Researcher: The target is a peptidase M15C domain-containing protein from Acidobacteriota.

Target sequence: MSQSLGADAVAPTRVITPPHGLDQIVTTFGNIFDYIREDHTLDPEWQAEALQQVPLPFALPLSWDRSRTVQRISCHKLLAQTCADIFLRIQSAGLQGQTTSFGGCFAFRPQRTGAKLSTHAWGIALDLNPESNAQGTAGNMNPRVVAIFKEVGFAWGGEWQGSKRDPMHFQFCTGY

Starting nanobody, numbered sequentially: EVQLVESGGGLVQAGGSLRLSCVASGITIKIHILAWYRQPPGNERDWVATIFAGFEYYADSVKGRFTVSRDNAKNTLYLQMNSLEPEDTATYYCWDQRHEIWGQGTLVTVSS

A model of the two together, with the target as the first chain:
């Protein structure tokens, strides 16, 4: 037996599998619907229990106020290391110039064109460069940035069809 | 048992108005994400309007003509439809995301 053991002999860091559909999102990332108050506001305990601040290795301008930058983002705690790794890999690849602005991660709102709660409400979605990657367009998201997100399990909205195409948007789920 | 029951559909002339109701039982609509969809004859269901928290969201094709609202005391979701066009002809459904349930639908026919 002359062949060395392959990658399957290495015990990598635990990886969360992207959930498929609402039931698995709720099971994996939490049942946000239990946190909607009778006055239609979100119980702040949702954010306290589900989200974590993630430091970024470089500053990102905010897409809604380009004079301001952030060096931390709020995402689901189970994806905190994954999100940090994404931005470290972007920096290591010299791709910081391809991340021109931060469009958000956590947001408690429905999808703009439908009835479903946005995946941003679980803190499992990230928008980058919305100024050049509007929904319904091809956008200009750098393919290496896309590859970095996909390698850790994010789906890219730029592959969606027709008016749903959303090249700014990355989410850690499918079937939603 | 969780149910959504629509009513208020019917035949109406173009330019007219209708008000649809969706009565919920087994859930409290006050704390749910609720929406109206419609299915034109021979077509797929299309999103119409959503009421979420204190906000209302509308498909472009109905903005300015339709208004979604709710009456928490009656556990009822409403869709006020004004300036109706023949293209609004469809079976209208209410939908609740939390439980992923649909009502039975109510038919709206808009004649020219």

Modeller: All structures and effects on binding here are a model's predictions, presumably reasonable guesses, and none is measured.

Researcher: The first candidate has F52W and A53Q in CDR2. Phe52 rests against the target's Phe108, Arg109, Pro110 and Leu117, and Ala53 grazes its His40. Is this a downgrade?

Modeller: Yes, a predicted downgrade. No reliable binding arrangement emerges, so contacts cannot explain it.

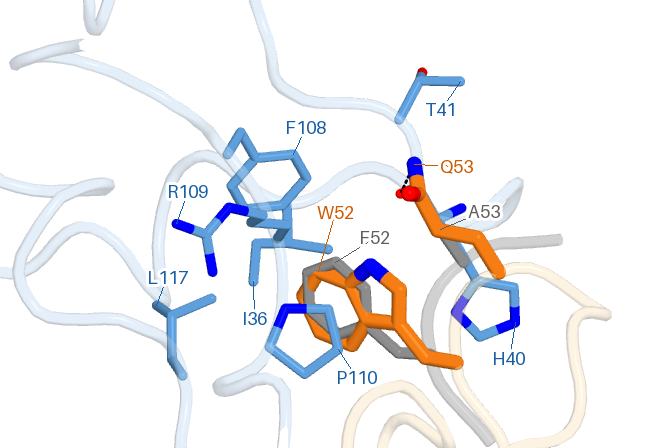
F52W and A53Q near His40, Phe108 and Pro110, with old side chains gray, new ones orange and target residues blue. The close-ups each come from a single predicted structure, whose polar contacts are dashed; the text goes by what most predictions agree on, which may be fewer bonds.

Researcher: Rate I31L with I33Y in CDR1. Ile31 touches target Glu38, and Ile33 target Leu117.

Modeller: Very harmful, most likely. The model cannot place this binder confidently. Tyrosine may be too bulky, but neither mutation is isolated.

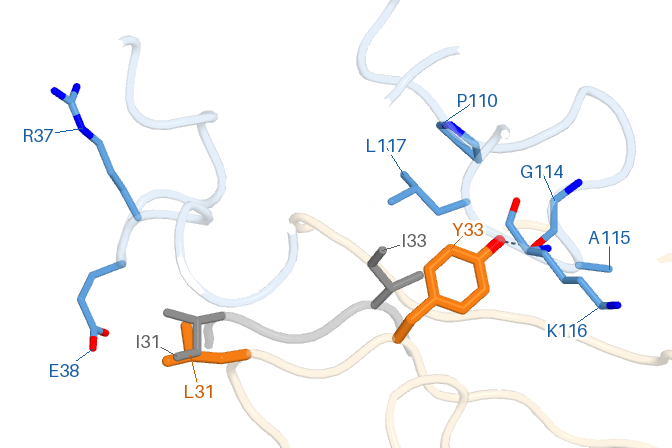
I31L and I33Y near target Glu38 and Leu117.

Researcher: What's I33L alone likely to do to binding, at that same Leu117 contact?

Modeller: Likely enhance it, so it enters the working design. Leucine keeps target Leu117 and adds Lys116. Branching farther from the backbone probably fits this surface better at the same size.

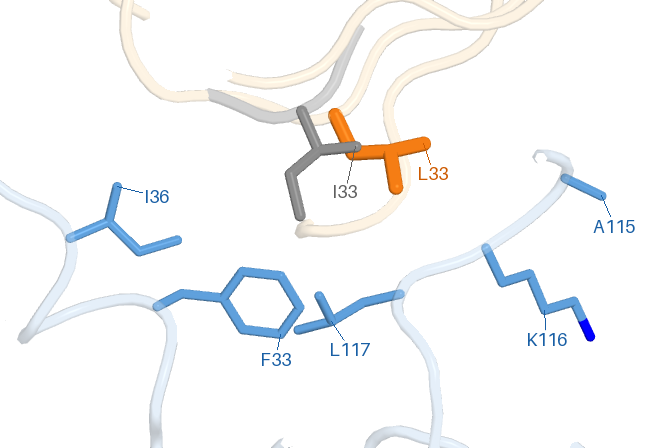
I33L beside target Lys116 and Leu117.

Researcher: Is T28K with A53L a downgrade? Thr28 in CDR1 has no lasting contact, and Ala53 lies against target His40.

Modeller: No, a large predicted upgrade, and both are kept. Leu53 reaches target Ile36 and Phe108 as well as His40, while Lys28 brushes Glu38. Covering that hydrophobic patch is a plausible reason, though opposite charges may also help.

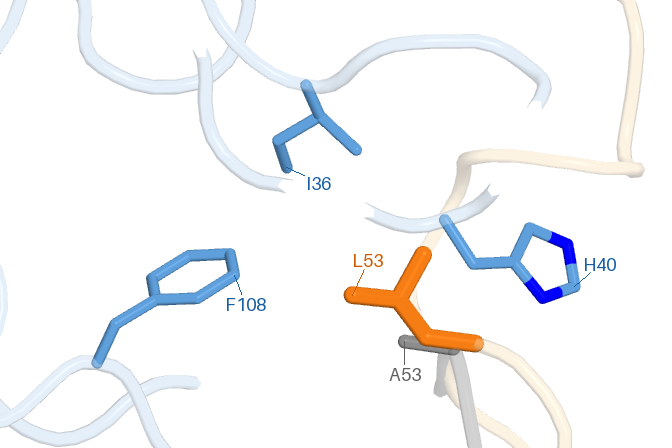
A53L among target Ile36, His40 and Phe108.

Researcher: Rate Y57Q with R98V. Tyr57 in CDR2 meets target Pro110 and Gly114, and Arg98 in CDR3 meets target Phe33.

Modeller: Strongly harmful, most likely. Gln57 only skims target residues 110 to 112. Val98 retains Phe33 but lacks the charge that paired with target Asp34 in the starting design. Either loss could matter.

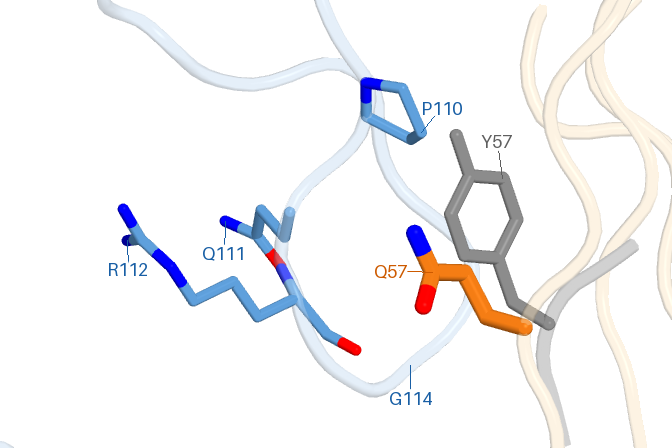
Y57Q near target Pro110, Gln111, Arg112 and Gly114.

Researcher: What's R98W likely to do at that Phe33 contact?

Modeller: Likely diminish binding sharply. Tryptophan still touches target Phe33, but binder Leu53 and Trp95 lose contacts. As with valine, a hydrophobic replacement seems insufficient, perhaps because Asp34 favors a positive neighbor.

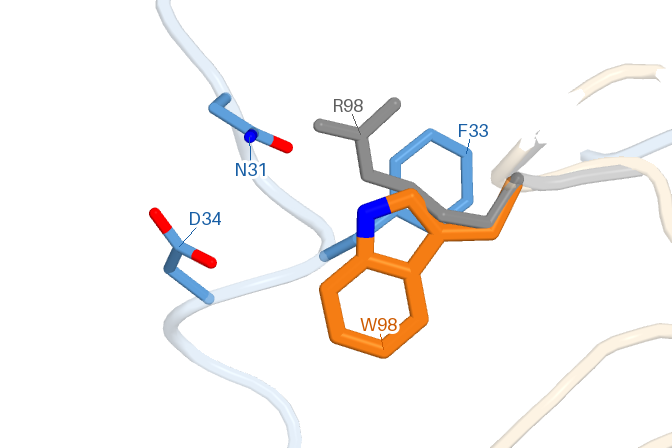
R98W beside target Phe33 and Asp34.

Researcher: Is Y57E, replacing the ring against target Pro110 and Gly114, a downgrade?

Modeller: No, essentially a lateral move in the prediction, so tyrosine stays. Glutamate lies against target Arg112 instead. This tolerance suggests R98V drove the earlier paired loss.

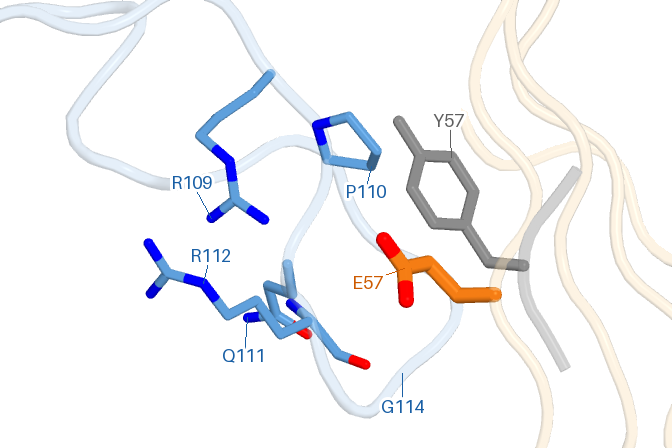
Y57E near target Pro110, Arg112 and Gly114.

Researcher: Rate K30R with L53M. Lys30 in CDR1 touches target Glu38 and hydrogen-bonds through its backbone to His40. Leu53 covers target Ile36, His40 and Phe108.

Modeller: Harmful, most likely. Arg30 gains a salt bridge and a hydrogen bond with Glu38, but Met53 loses Ile36. The lost packing may outweigh those polar gains.

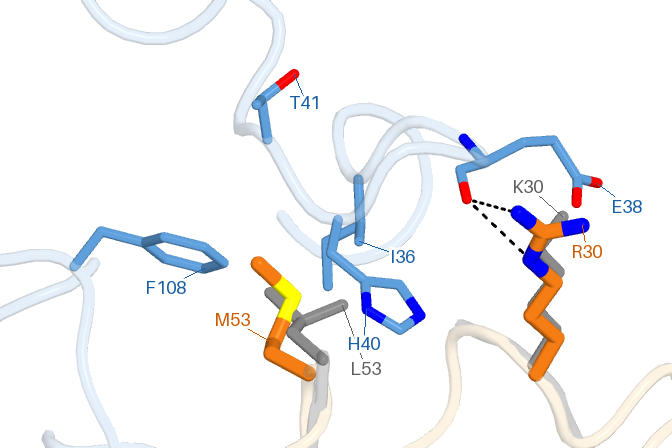
K30R and L53M near target Ile36, Glu38, His40 and Phe108.

Researcher: What should Y57L with Q97N do? Tyr57 touches target Pro110 and Gly114. Gln97 in CDR3 touches target Lys116 and hydrogen-bonds to Tyr176 and the Leu117 backbone.

Modeller: Likely nothing, and neither is kept. Leu57 retains Pro110, and the shorter Asn97 loses only Tyr176, suggesting that bond is dispensable.

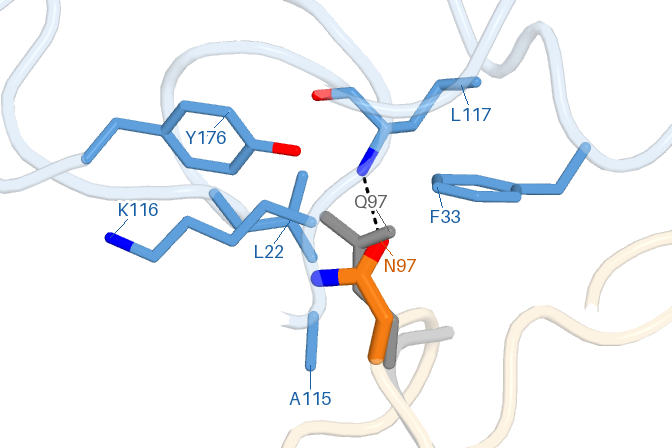
Q97N near target Lys116, Leu117 and Tyr176.

Researcher: Is T50L in CDR2 a downgrade? Thr50 hydrogen-bonds to the backbone of target Gly114.

Modeller: No, it is predicted to be about level, so threonine stays. Leucine trades the bond for packing against target Pro110 and Ala115, which may compensate.

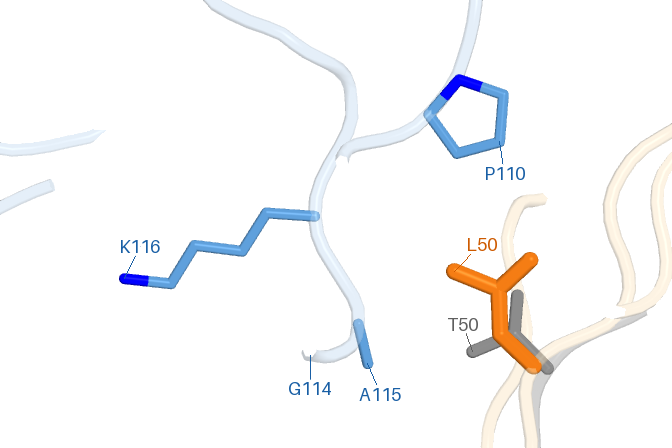
T50L near target Pro110, Gly114 and Ala115.

Researcher: Rate G54R with E56I in CDR2. Gly54 grazes target His40, and Glu56 has no stable partner.

Modeller: Beneficial, most likely, and both join the working design. Neither gains a contact, so the reason is unclear. Elsewhere, binder Leu33 and Ala35 reach target Ala115, and Trp47 bonds to the Gly114 backbone, hinting at an indirect effect.

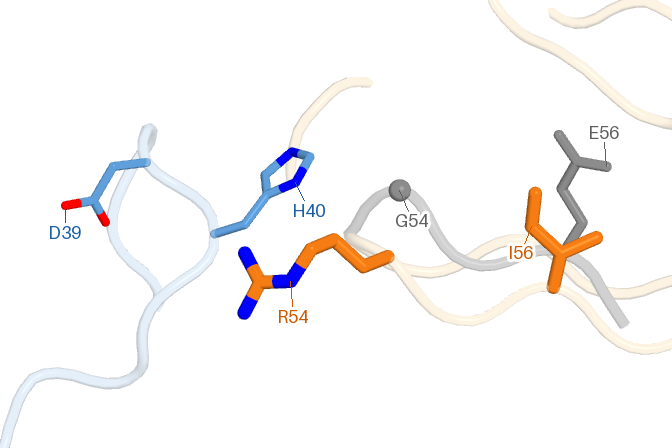
G54R and E56I, with target Asp39 and His40.

Researcher: What's F52I with L53V likely to do? Both current residues touch target Ile36 and Phe108. Phe52 also reaches Pro110 and Leu117, and Leu53 reaches His40.

Modeller: Likely weaken binding greatly. Ile52 keeps only Pro110, and Val53 only His40. These smaller side chains probably leave the hydrophobic patch uncovered.

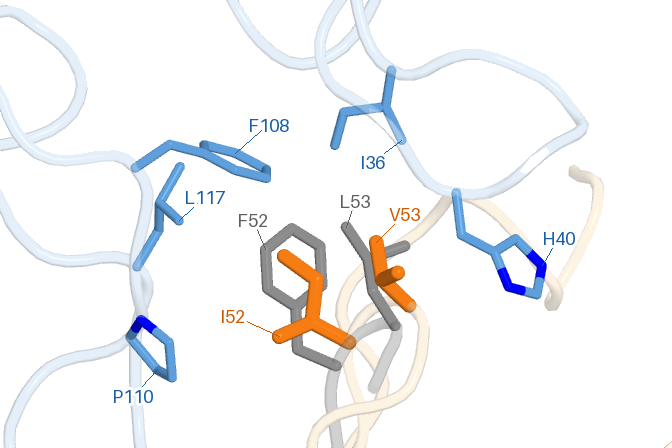
F52I and L53V near target Ile36, His40, Phe108 and Pro110.

Researcher: Is F55L with E100D a downgrade? Phe55 in CDR2 lies on target Arg109 and Pro110. Glu100 in CDR3 touches target Leu22, near the like-charged Asp23.

Modeller: Yes, a predicted downgrade. Leu55 loses Arg109, and Asp100 has no lasting contact. Reduced reach at either position could explain it.

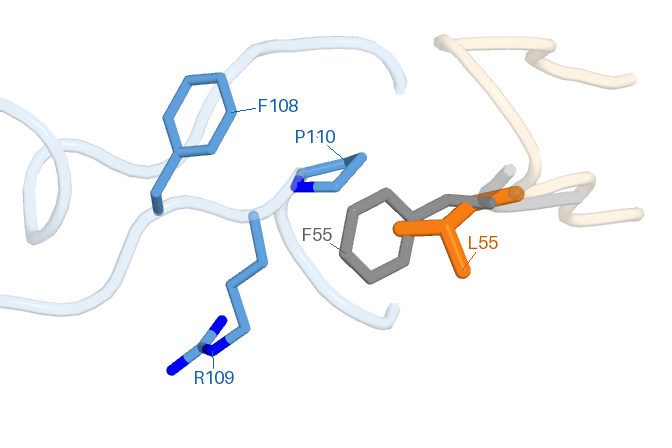
F55L beside target Arg109 and Pro110.

Researcher: Rate F52L with Y57H. Phe52 spans target Ile36, Phe108, Pro110 and Leu117, while Tyr57 now follows target residues 110 to 112.

Modeller: Neutral, most likely, so neither is kept. Leu52 holds Phe108 and Pro110, while His57 touches Pro110 and bonds to the Gln111 backbone. A ring at 52 seems optional, unless histidine masks a loss.

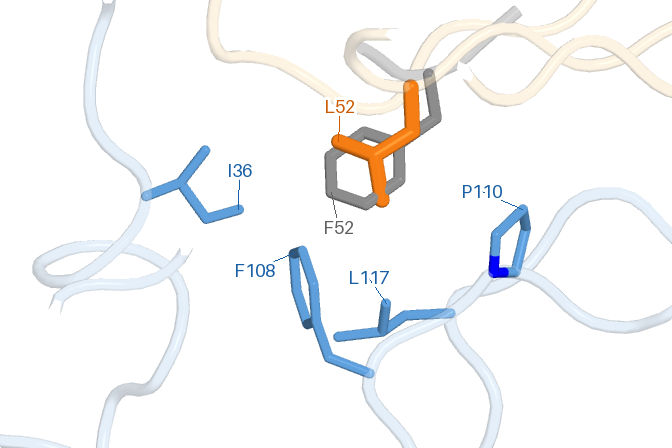
F52L near target Ile36, Phe108, Pro110 and Leu117.

Researcher: What's F52I alone likely to do, against those same partners of Phe52?

Modeller: Likely diminish binding severely, even with Leu53 intact. Only target Pro110 remains in contact. Unlike leucine, isoleucine branches next to the backbone and misses Phe108, which may be decisive.

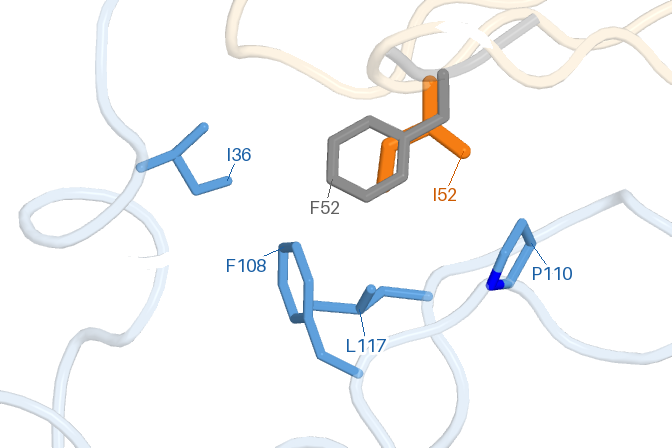
F52I near target Ile36, Phe108, Pro110 and Leu117.

Researcher: Is K30P with T50V a downgrade? Lys30 hydrogen-bonds with target Glu38 and His40, and Thr50 with target Gly114.

Modeller: Yes, an expected downgrade. Those bonds disappear, leaving Pro30 against His40 and Val50 against target Ala115. Since leucine is tolerated at 50, I suspect proline, which lacks both the charge and a backbone NH.

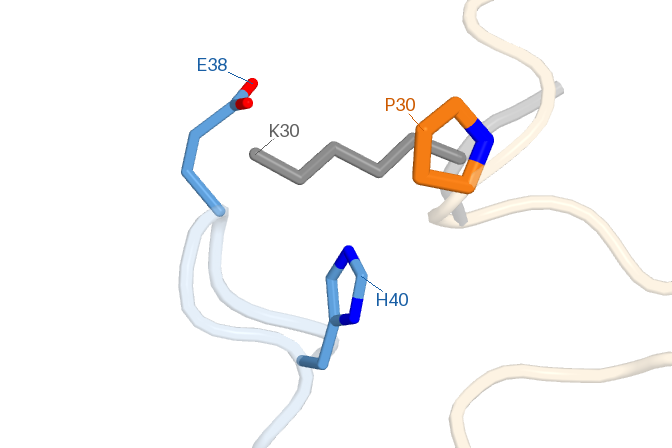
K30P beside target Glu38 and His40.

Researcher: Rate L33F with E100S. Leu33 touches target Ala115, Lys116 and Leu117, and Glu100 touches target Leu22.

Modeller: Very harmful, most likely. Ser100 loses Leu22. Binder Phe33 adds target Pro110, but binder Ala35 and Tyr37 lose Ala115. The ring may crowd this loop, as tyrosine might have, though neither is isolated.

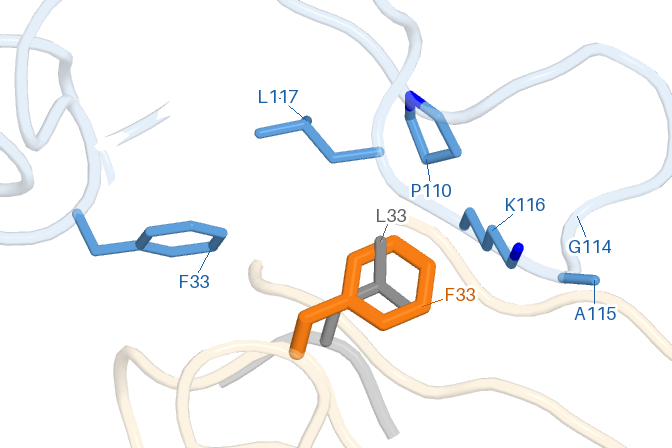
L33F near target Pro110, Ala115, Lys116 and Leu117.

Researcher: Which design is best overall, and what does this target want?

Modeller: The best carries T28K, I33L, A53L, G54R and E56I, and is predicted to bind far better than the start.

Final sequence: EVQLVESGGGLVQAGGSLRLSCVASGIKIKIHLLAWYRQPPGNERDWVATIFLRFIYYADSVKGRFTVSRDNAKNTLYLQMNSLEPEDTATYYCWDQRHEIWGQGTLVTVSS

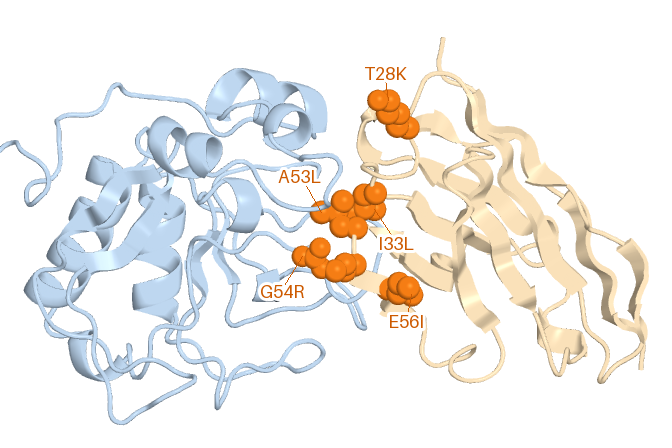
The final complex, with the target pale blue, the binder pale orange and changed side chains as orange spheres.

Modeller: The predictions favor hydrophobic cover over target Ile36, Phe108 and Pro110, supplied by binder Phe52 and Leu53, with leucine apparently tolerable at 52. They favor leucine at binder position 33, against target residues 115 to 117.

Around that core, they favor lysines at binder positions 28 and 30 facing target Glu38, and Arg98 by target Phe33 and Asp34. Binder Phe55 and Glu100 seem worth retaining, while 57 accepts varied side chains.

They disfavor isoleucine at 52 and hydrophobic replacements at 98. Less certainly, because the evidence comes from paired mutations, they disfavor aromatic rings at 33, valine or methionine at 53, and proline at 30.